# Shaping a nanobody against the Doc toxin

This site on Doc (death on curing), a toxin from Bacteroidota, poses a mixed chemical problem. Aromatic rings lie among charged side chains and exposed backbone, so a binder has to cover greasy surface without stranding polar groups.

Target sequence: MVAKKKLKVNWTTKAAQSLENHYQRIKEKSPQSADRVRKEIFKATNELPAHPKKYQVDEYYPKGSGEIRRFFKWSYRIVYEIQEQTIDILNVIHTSQEPFTE

Starting nanobody: EVQLVESGGGLVQPGGSLTLSCAASGFTVSGARMAWYRQAPGKKRELVAGIFDDGMIDYADSVKGRFTISRDNAKNSVYLQMNSLRAEDTAVYYCAARLIDGDENTLSNYWGQGTLVTVSS

In silico complex, binder last:
């Protein structure tokens, strides 16, 4: 395998559906906010190929043969995996689930 | 430095109303998850209401229809309007914020000192 210029971003069905569900929820109260959140999440994921290892390994997806990492944008945890030819977006998770711990 | 300063607590009669305020500094409330928590004597701290940077709002079932969380971006403040107060609403109320730490892209939590609300006749 020769050094490759750029990995392609691939959205799994689960991640795409999760983002769509979040978008529709936000849109019910603010179409402007829904568009902005979706646009900025897409932008952030499309920037991943430039620096695939920029963000930390995901605390909740440590197992697997690939390298699973995550970043935060807005109140969302975006989970992705670095593969040989792609960066797979695995999930978009709203951070509402956990209470403040400190 | 991140700071959260609550105000507006006090003694109020059952059925009464009270507005809590949380003034934030060191960050912009519109870019954070903001929340009100409360802790009654002998009980665990519990979520009362939350407002997220994407506009999502959460309420505990026990306060739905009676409490309203709001955000004033110009004043960098979050409010909790409490109506139809009951004795079981007596607690210390805390303002909380969850931010994204830009250096590590991790979540950081901040708490105010709390303001006491007592509902008693």
């Amino acid at each position: 395998m020769v050094a490759k210029k750029k990995l392609k971003v691939n959205w799994t069905t689960k991640a795409a559906q999760s983002l769509e569900n979040h978008y529709q929820r936000i849109k019910e109260k603010s179409p402007q906010s829904a568009d902005r959140v979706r646009k900025e999440i897409f932008k952030a994921t499309n920037e991943l190929p430039a620096h695939p290892k920029k963000y930390q390994v995901d605390e909740y997806y440590p197992k697997g043969s690939g390298e699973i990492r995550r970043f935060f944008k807005w109140s969302y945890r975006i989970v992705y995996e670095i593969q040989e030819q792609t960066i797979d977006i695995l999930n978009v998770i709203h951070t509402s689930q956990e209470p403040f711990t400190e | 430095e991140v700071q959260l300063v609550e105000s507006g607590g006090g003694l109020v009669q059952p059925g009464g109303s009270l507005t809590l305020s949380c003034a934030a500094s060191g960050f912009t409330v519109s870019g954070a998850r903001m929340a009100w928590y409360r802790q009654a004597p002998g009980k665990k701290r519990e979520l009362v209401a939350g407002i997220f940077d994407d506009g999502m709002i959460d309420y505990a079932d026990s306060v739905k229809g009676r409490f309203t969380i709001s955000r004033d971006n110009a004043k960098n403040s979050v409010y909790l309007q409490m109506n139809s107060l009951r004795a079981e609403d007596t607690a210390v109320y805390y303002c909380a914020a969850r931010l994204i730490d830009g250096d590590e892209n991790t979540l950081s939590n901040y708490w105010g000192q709390g303001t006491l609300v007592t509902v008693s006749s």

All structures and binding outcomes here come from computation rather than experiment. Numbering is sequential along each chain, not by an antibody scheme. Each candidate makes replacements in the parent, the best nanobody so far.

## CDR2 and the edges of CDR3

The first candidate changes Asp53 to Trp. The CDR2 aspartate lies against target Trp74 and hydrogen-bonds to the side chain and backbone of target Ser75. The replacement is computed to be strongly unfavorable, with no reliable pose. A bulky indole probably cannot reproduce that polar fit.

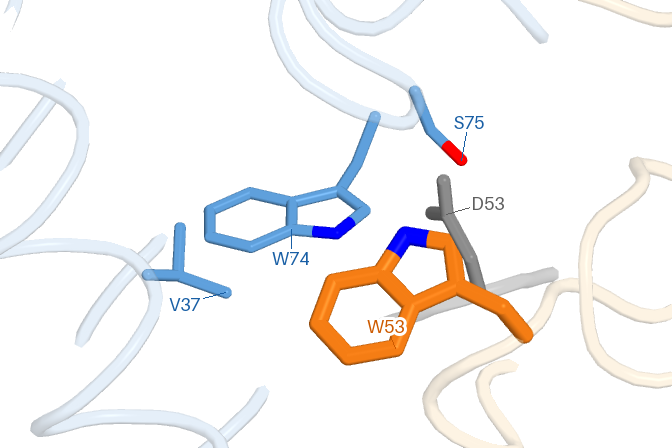
Asp53 to Trp, with the old side chain gray, the new one orange, and target Val37, Trp74 and Ser75 blue. Only one of the repeated predictions is pictured each time, with dashes for its possible hydrogen bonds; a bond that most other predictions lack is treated as absent in the text.

Next come Phe52 to Tyr, Asp58 to Glu and Asn109 to Asp. Phe52 covers target Ser75, His94 and Ser96, Asp58 grazes Ser96, and Asn109 meets target Phe100. The candidate scores level with the parent and is set aside. Binder Asp109 and Trp111 gain hydrogen bonds to target Thr101, without evident net benefit.

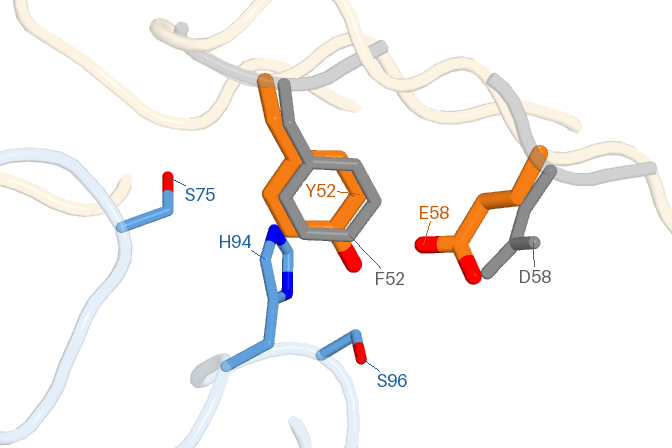
Phe52 to Tyr and Asp58 to Glu near target Ser75, His94 and Ser96.

Phe52 to Tyr now joins Glu104 to Asp and Ser108 to Lys. In CDR3, Glu104 brushes target Gln56 and Arg70, while Ser108 has no lasting contact. This combination is predicted to boost binding and becomes the parent. Tyr52 keeps the same neighbors, Asp104 skims Gln56 and Lys108 stays free, so the contacts do not explain the gain.

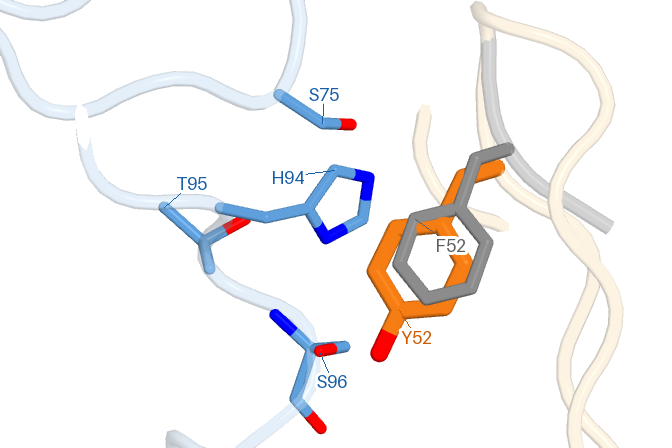
Phe52 to Tyr beside target Ser75, His94, Thr95 and Ser96.

Tried alone, Asp58 to Glu lengthens a side chain that just reaches target Ser96. Predicted binding is essentially unchanged, and the parent stays. The glutamate remains peripheral, although binder Arg33, Tyr37 and Ala96 lose their packing against target Phe100.

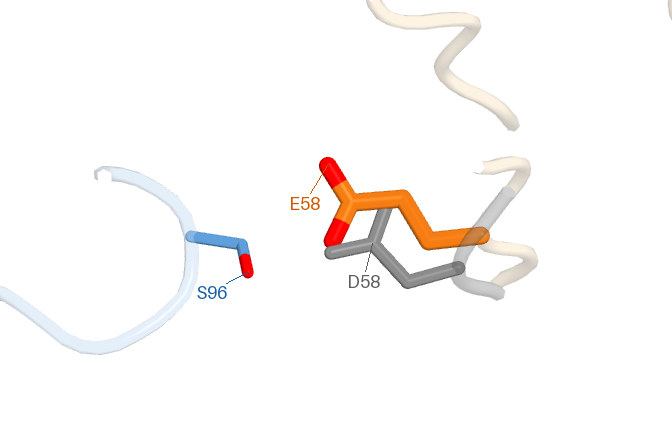
Asp58 to Glu beside target Ser96.

## CDR3 and CDR2 against the target's aromatics

Asn109 to Ile swaps the amide resting on target Phe100 for a branched hydrocarbon. This candidate scores below the parent. Ile109 meets target Glu102 instead, and binder Arg33, Tyr37 and Ala96 leave Phe100, while Arg98 gains a hydrogen bond to target Thr95. The previous candidate tolerates those three losses, so the likelier cause is that position 109 prefers a short polar residue.

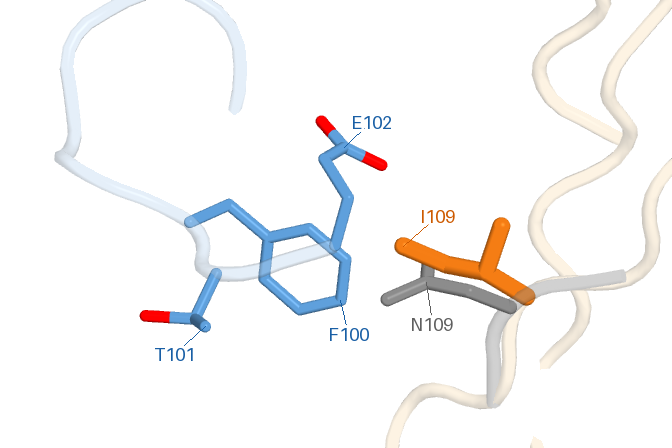
Asn109 to Ile near target Phe100, Thr101 and Glu102.

Binder Ile100 rests against target Phe72 and Lys73. Changing Ile100 to Thr is predicted to diminish binding sharply, and no dependable complex emerges. The smaller, more polar threonine probably covers the ring and the lysine's hydrocarbon stem poorly.

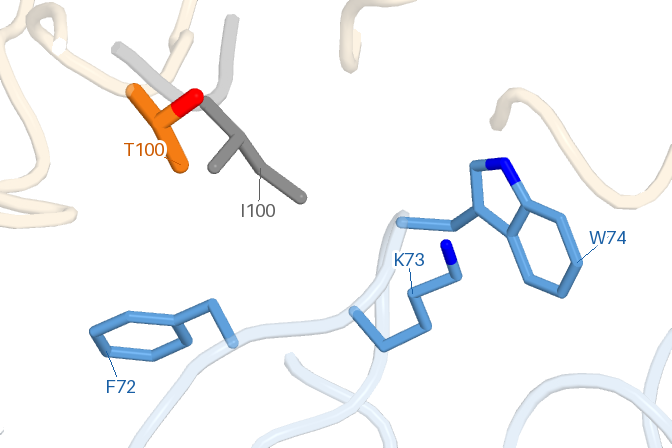
Ile100 to Thr beside target Phe72, Lys73 and Trp74.

Asp53 to Ile, Ala97 to Ile and Asn105 to Asp arrive together. Asp53 bonds to target Ser75, and Ala97 grazes target Phe100. Asn105 lies on target Tyr55, Phe71 and Phe72, hydrogen-bonding to the Phe72 backbone. The result is expected to be a much weaker binder, and its placement is uncertain. Lost hydrogen bonds are plausible, but no single replacement can be blamed.

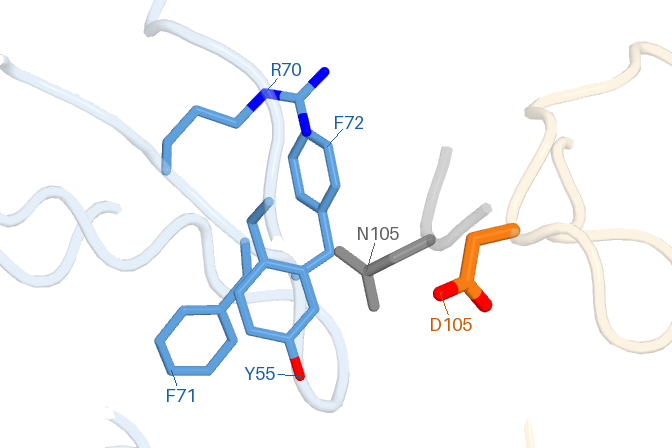
Asn105 to Asp, overlaid on the parent's pose, near target Tyr55, Arg70, Phe71 and Phe72.

Asp53 to Tyr puts a phenol where the carboxylate meets target Trp74 and Ser75. It scores far below the parent, without a trustworthy pose. A hydroxyl at the end of a long ring is apparently no substitute for the compact acid.

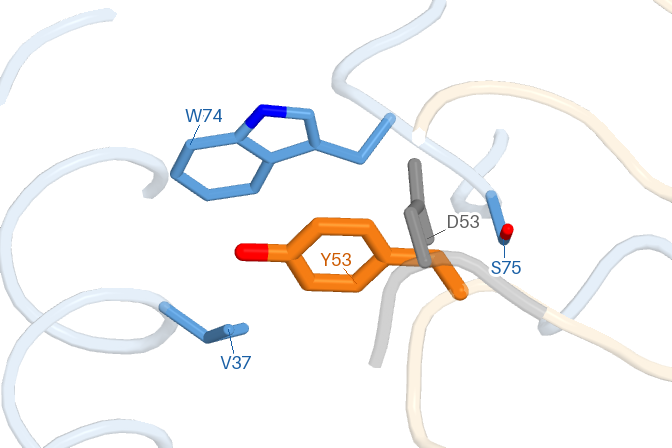
Asp53 to Tyr near target Val37, Trp74 and Ser75.

Another candidate combines Asp53 to Ile, Asp58 to His and Ala97 to Phe, altering the partner of target Ser75 and light contacts with target Ser96 and Phe100. The set is computed to be highly unfavorable, leaving the docking unresolved. Every candidate lacking Asp53 fares similarly, which points to that loss without clearing the other replacements.

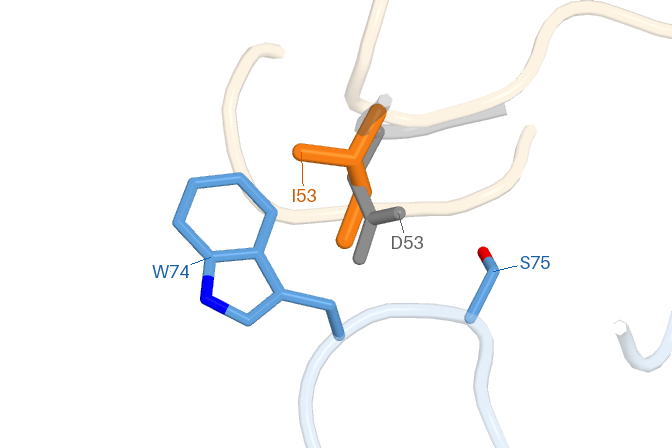
Asp53 to Ile, overlaid on the parent's pose, beside target Trp74 and Ser75.

Tyr52 to Phe removes the hydroxyl from the ring covering target Ser75, His94 and Ser96. The reversal is computed to be neutral, and the parent keeps tyrosine. Phenylalanine touches the same residues, suggesting that the ring does the work and that the earlier gain involves binder Asp104, Lys108 or the combination.

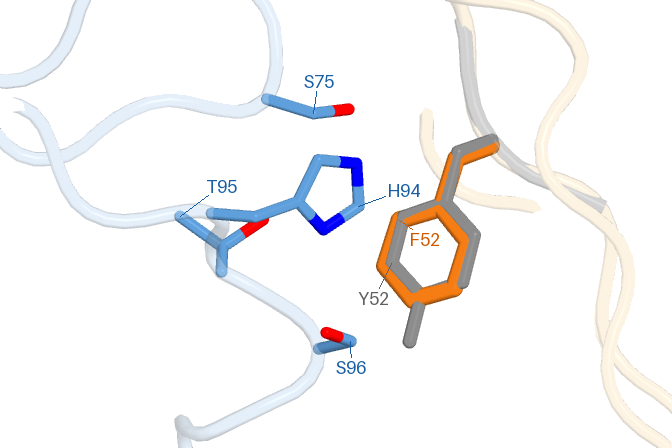
Tyr52 to Phe beside target Ser75, His94, Thr95 and Ser96.

Ile100 to Trp, Asn105 to Gly and Asn109 to Leu rework CDR3, where the first two residues share target Phe72 and the third touches target Phe100. Together they are predicted to diminish binding greatly, and the model finds no settled arrangement. Crowding by tryptophan, lost packing at glycine and lost polarity at leucine could each contribute.

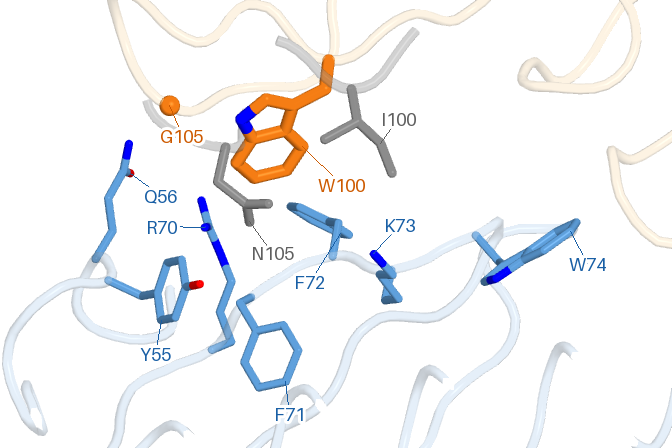
Ile100 to Trp and Asn105 to Gly, overlaid on the parent's pose, near target Tyr55, Phe71, Phe72 and Lys73.

## Across the three loops

Arg33 to Phe and Ala35 to Ile in CDR1 accompany Met56 to Tyr in CDR2. Arg33 leans on target Phe100, Ala35 has no persistent contact in this parent, and Met56 spans target Arg25, His94 and Ser96. The candidate scores far below the parent and cannot be placed reliably. Added rigid bulk may obstruct the fit, though the effects are inseparable.

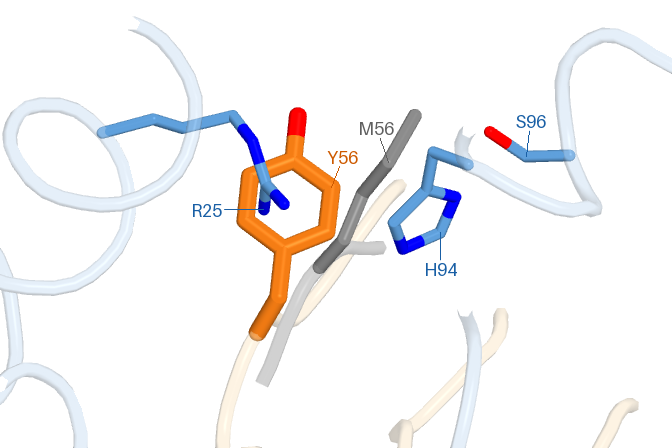
Met56 to Tyr near target Arg25, His94 and Ser96.

Ile100 to Arg brings a positive charge to the contact with target Phe72 and Lys73. A far weaker binder is expected, with no credible pose. Repulsion from the lysine may contribute, but taken with threonine, the result suggests a need for nonpolar packing.

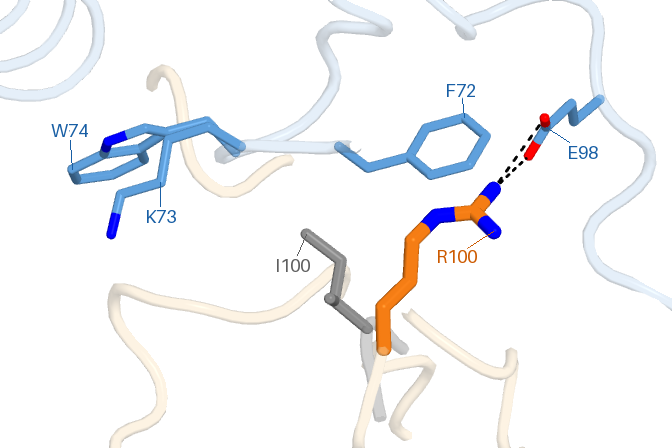
Ile100 to Arg among target Phe72, Lys73, Trp74 and Glu98.

The following candidate carries Gly55 to Arg, Asn105 to Glu and Thr106 to Arg. Gly55 skims target Lys29, Asn105 bonds to the target's Phe72 backbone, and Thr106 brushes target Gln56 and Arg70. The trio is computed to be very unfavorable, and its geometry is uncertain. The arginines may sit badly near positive target residues, or glutamate may spoil the asparagine's fit.

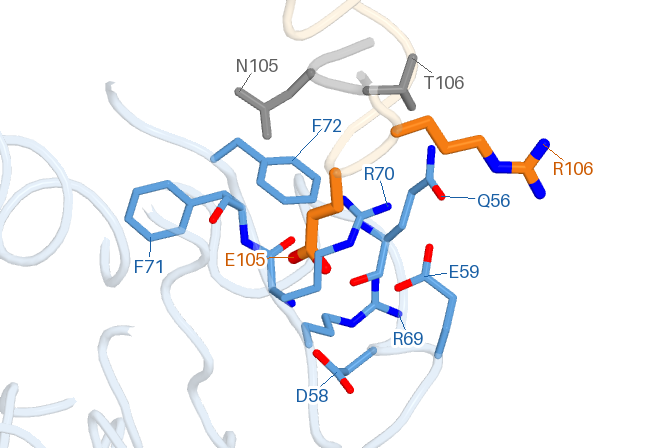
Asn105 to Glu and Thr106 to Arg, overlaid on the parent's pose, near target Gln56, Arg70, Phe71 and Phe72.

## Around the target's C-terminal tail

Arg33 to Gly deletes a long side chain lying against target Phe100. It is predicted to boost binding greatly and becomes the parent. Gly33 hardly reaches Phe100, but binder Ala35 and Tyr52 now pack against that ring, and Asn109 gains a hydrogen bond to target Thr101. Removing the arginine probably lets the ring settle more snugly into the nanobody.

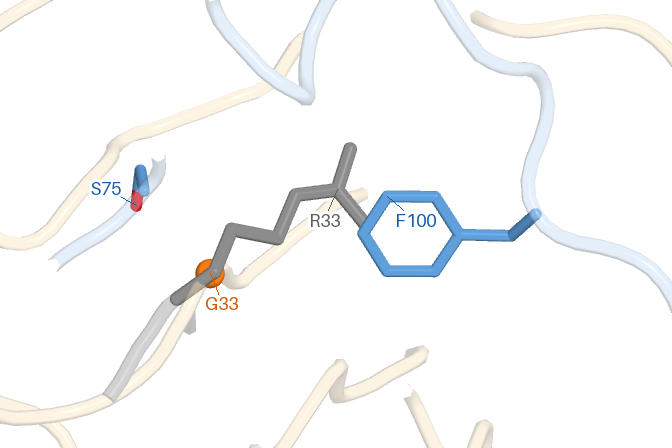
Arg33 to Gly near target Ser75 and Phe100.

Met56 to Leu, Asp103 to Glu and Asn109 to Asp follow. Met56 touches target Arg25, His94 and Ser96, Asp103 has no regular partner, and Asn109 contacts target Phe100 and bonds to Thr101. The candidate scores above the parent and takes its place. Leu56 keeps Arg25 and His94, Glu103 stays free, and Asp109 retains Phe100 and the Thr101 backbone bond. These positions add no contacts, so the source of the gain is unclear.

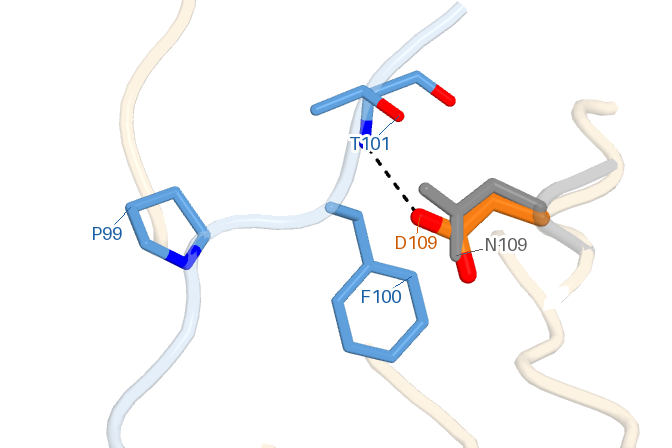
Asn109 to Asp beside target Pro99, Phe100 and Thr101.

Leu56 to Ser, Ala97 to Ile and Asp109 to Gln alter, respectively, the packing on target Arg25 and His94, a glancing contact with target Phe100, and the bond to target Thr101. This is expected to be a much weaker binder, and no clear pose results. Lost hydrophobic cover, crowding or an overlong polar side chain could be responsible.

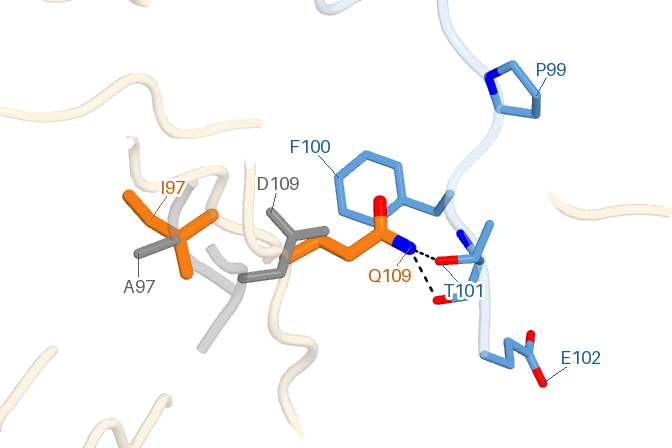
Asp109 to Gln and Ala97 to Ile near target Pro99, Phe100, Thr101 and Glu102.

Ala35 to Ser adds a hydroxyl to the methyl group against target Phe100. The replacement is computed to be strongly unfavorable. Serine only grazes the ring, probably because a polar group is poorly accommodated in this hydrophobic pocket.

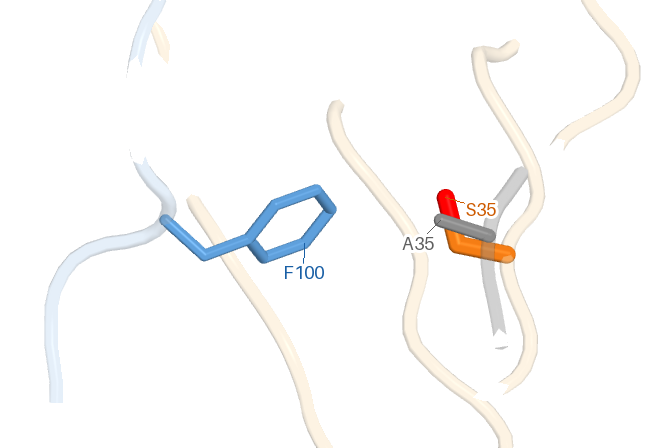
Ala35 to Ser beside target Phe100.

## The whole interface

The best design overall carries Arg33 to Gly, Phe52 to Tyr, Met56 to Leu, Asp103 to Glu, Glu104 to Asp, Ser108 to Lys and Asn109 to Asp. It scores far above the start, with a confidently modelled interface.

Final nanobody: EVQLVESGGGLVQPGGSLTLSCAASGFTVSGAGMAWYRQAPGKKRELVAGIYDDGLIDYADSVKGRFTISRDNAKNSVYLQMNSLRAEDTAVYYCAARLIDGEDNTLKDYWGQGTLVTVSS

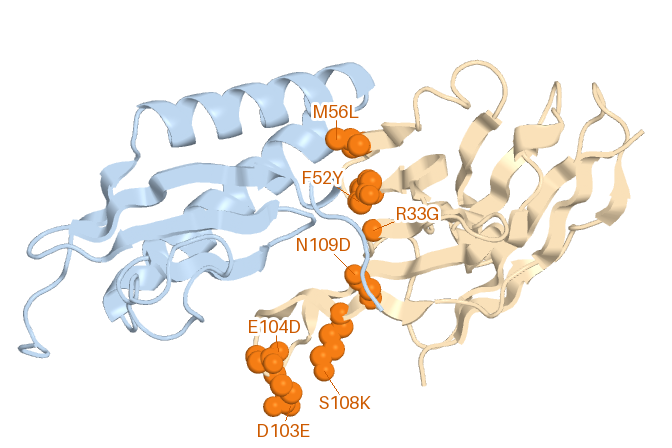
The final complex, with the target pale blue, the binder pale orange and side chains that differ from the start as orange spheres.

The predictions favor an uncrowded pocket for target Phe100, lined by binder Ala35, Tyr37, Tyr52, Ala96, Arg98 and Trp111. Glycine suits position 33, and alanine rather than serine suits 35. Binder Arg98 and a short polar residue at 109, Asp or Asn, hydrogen-bond to the tail's backbone.

In CDR2, they favor an aromatic ring at 52, Asp53 against target Ser75, and Leu or Met at 56. Binder Asp54, never varied, forms a modelled salt bridge with target Arg25. In CDR3, they favor keeping Ile100 on target Phe72 and Lys73, and probably Asn105, which is only ever replaced in combination.

The predictions argue against bulky or greasy residues at binder position 53, polar or charged ones at 100, and hydrophobic ones at 109.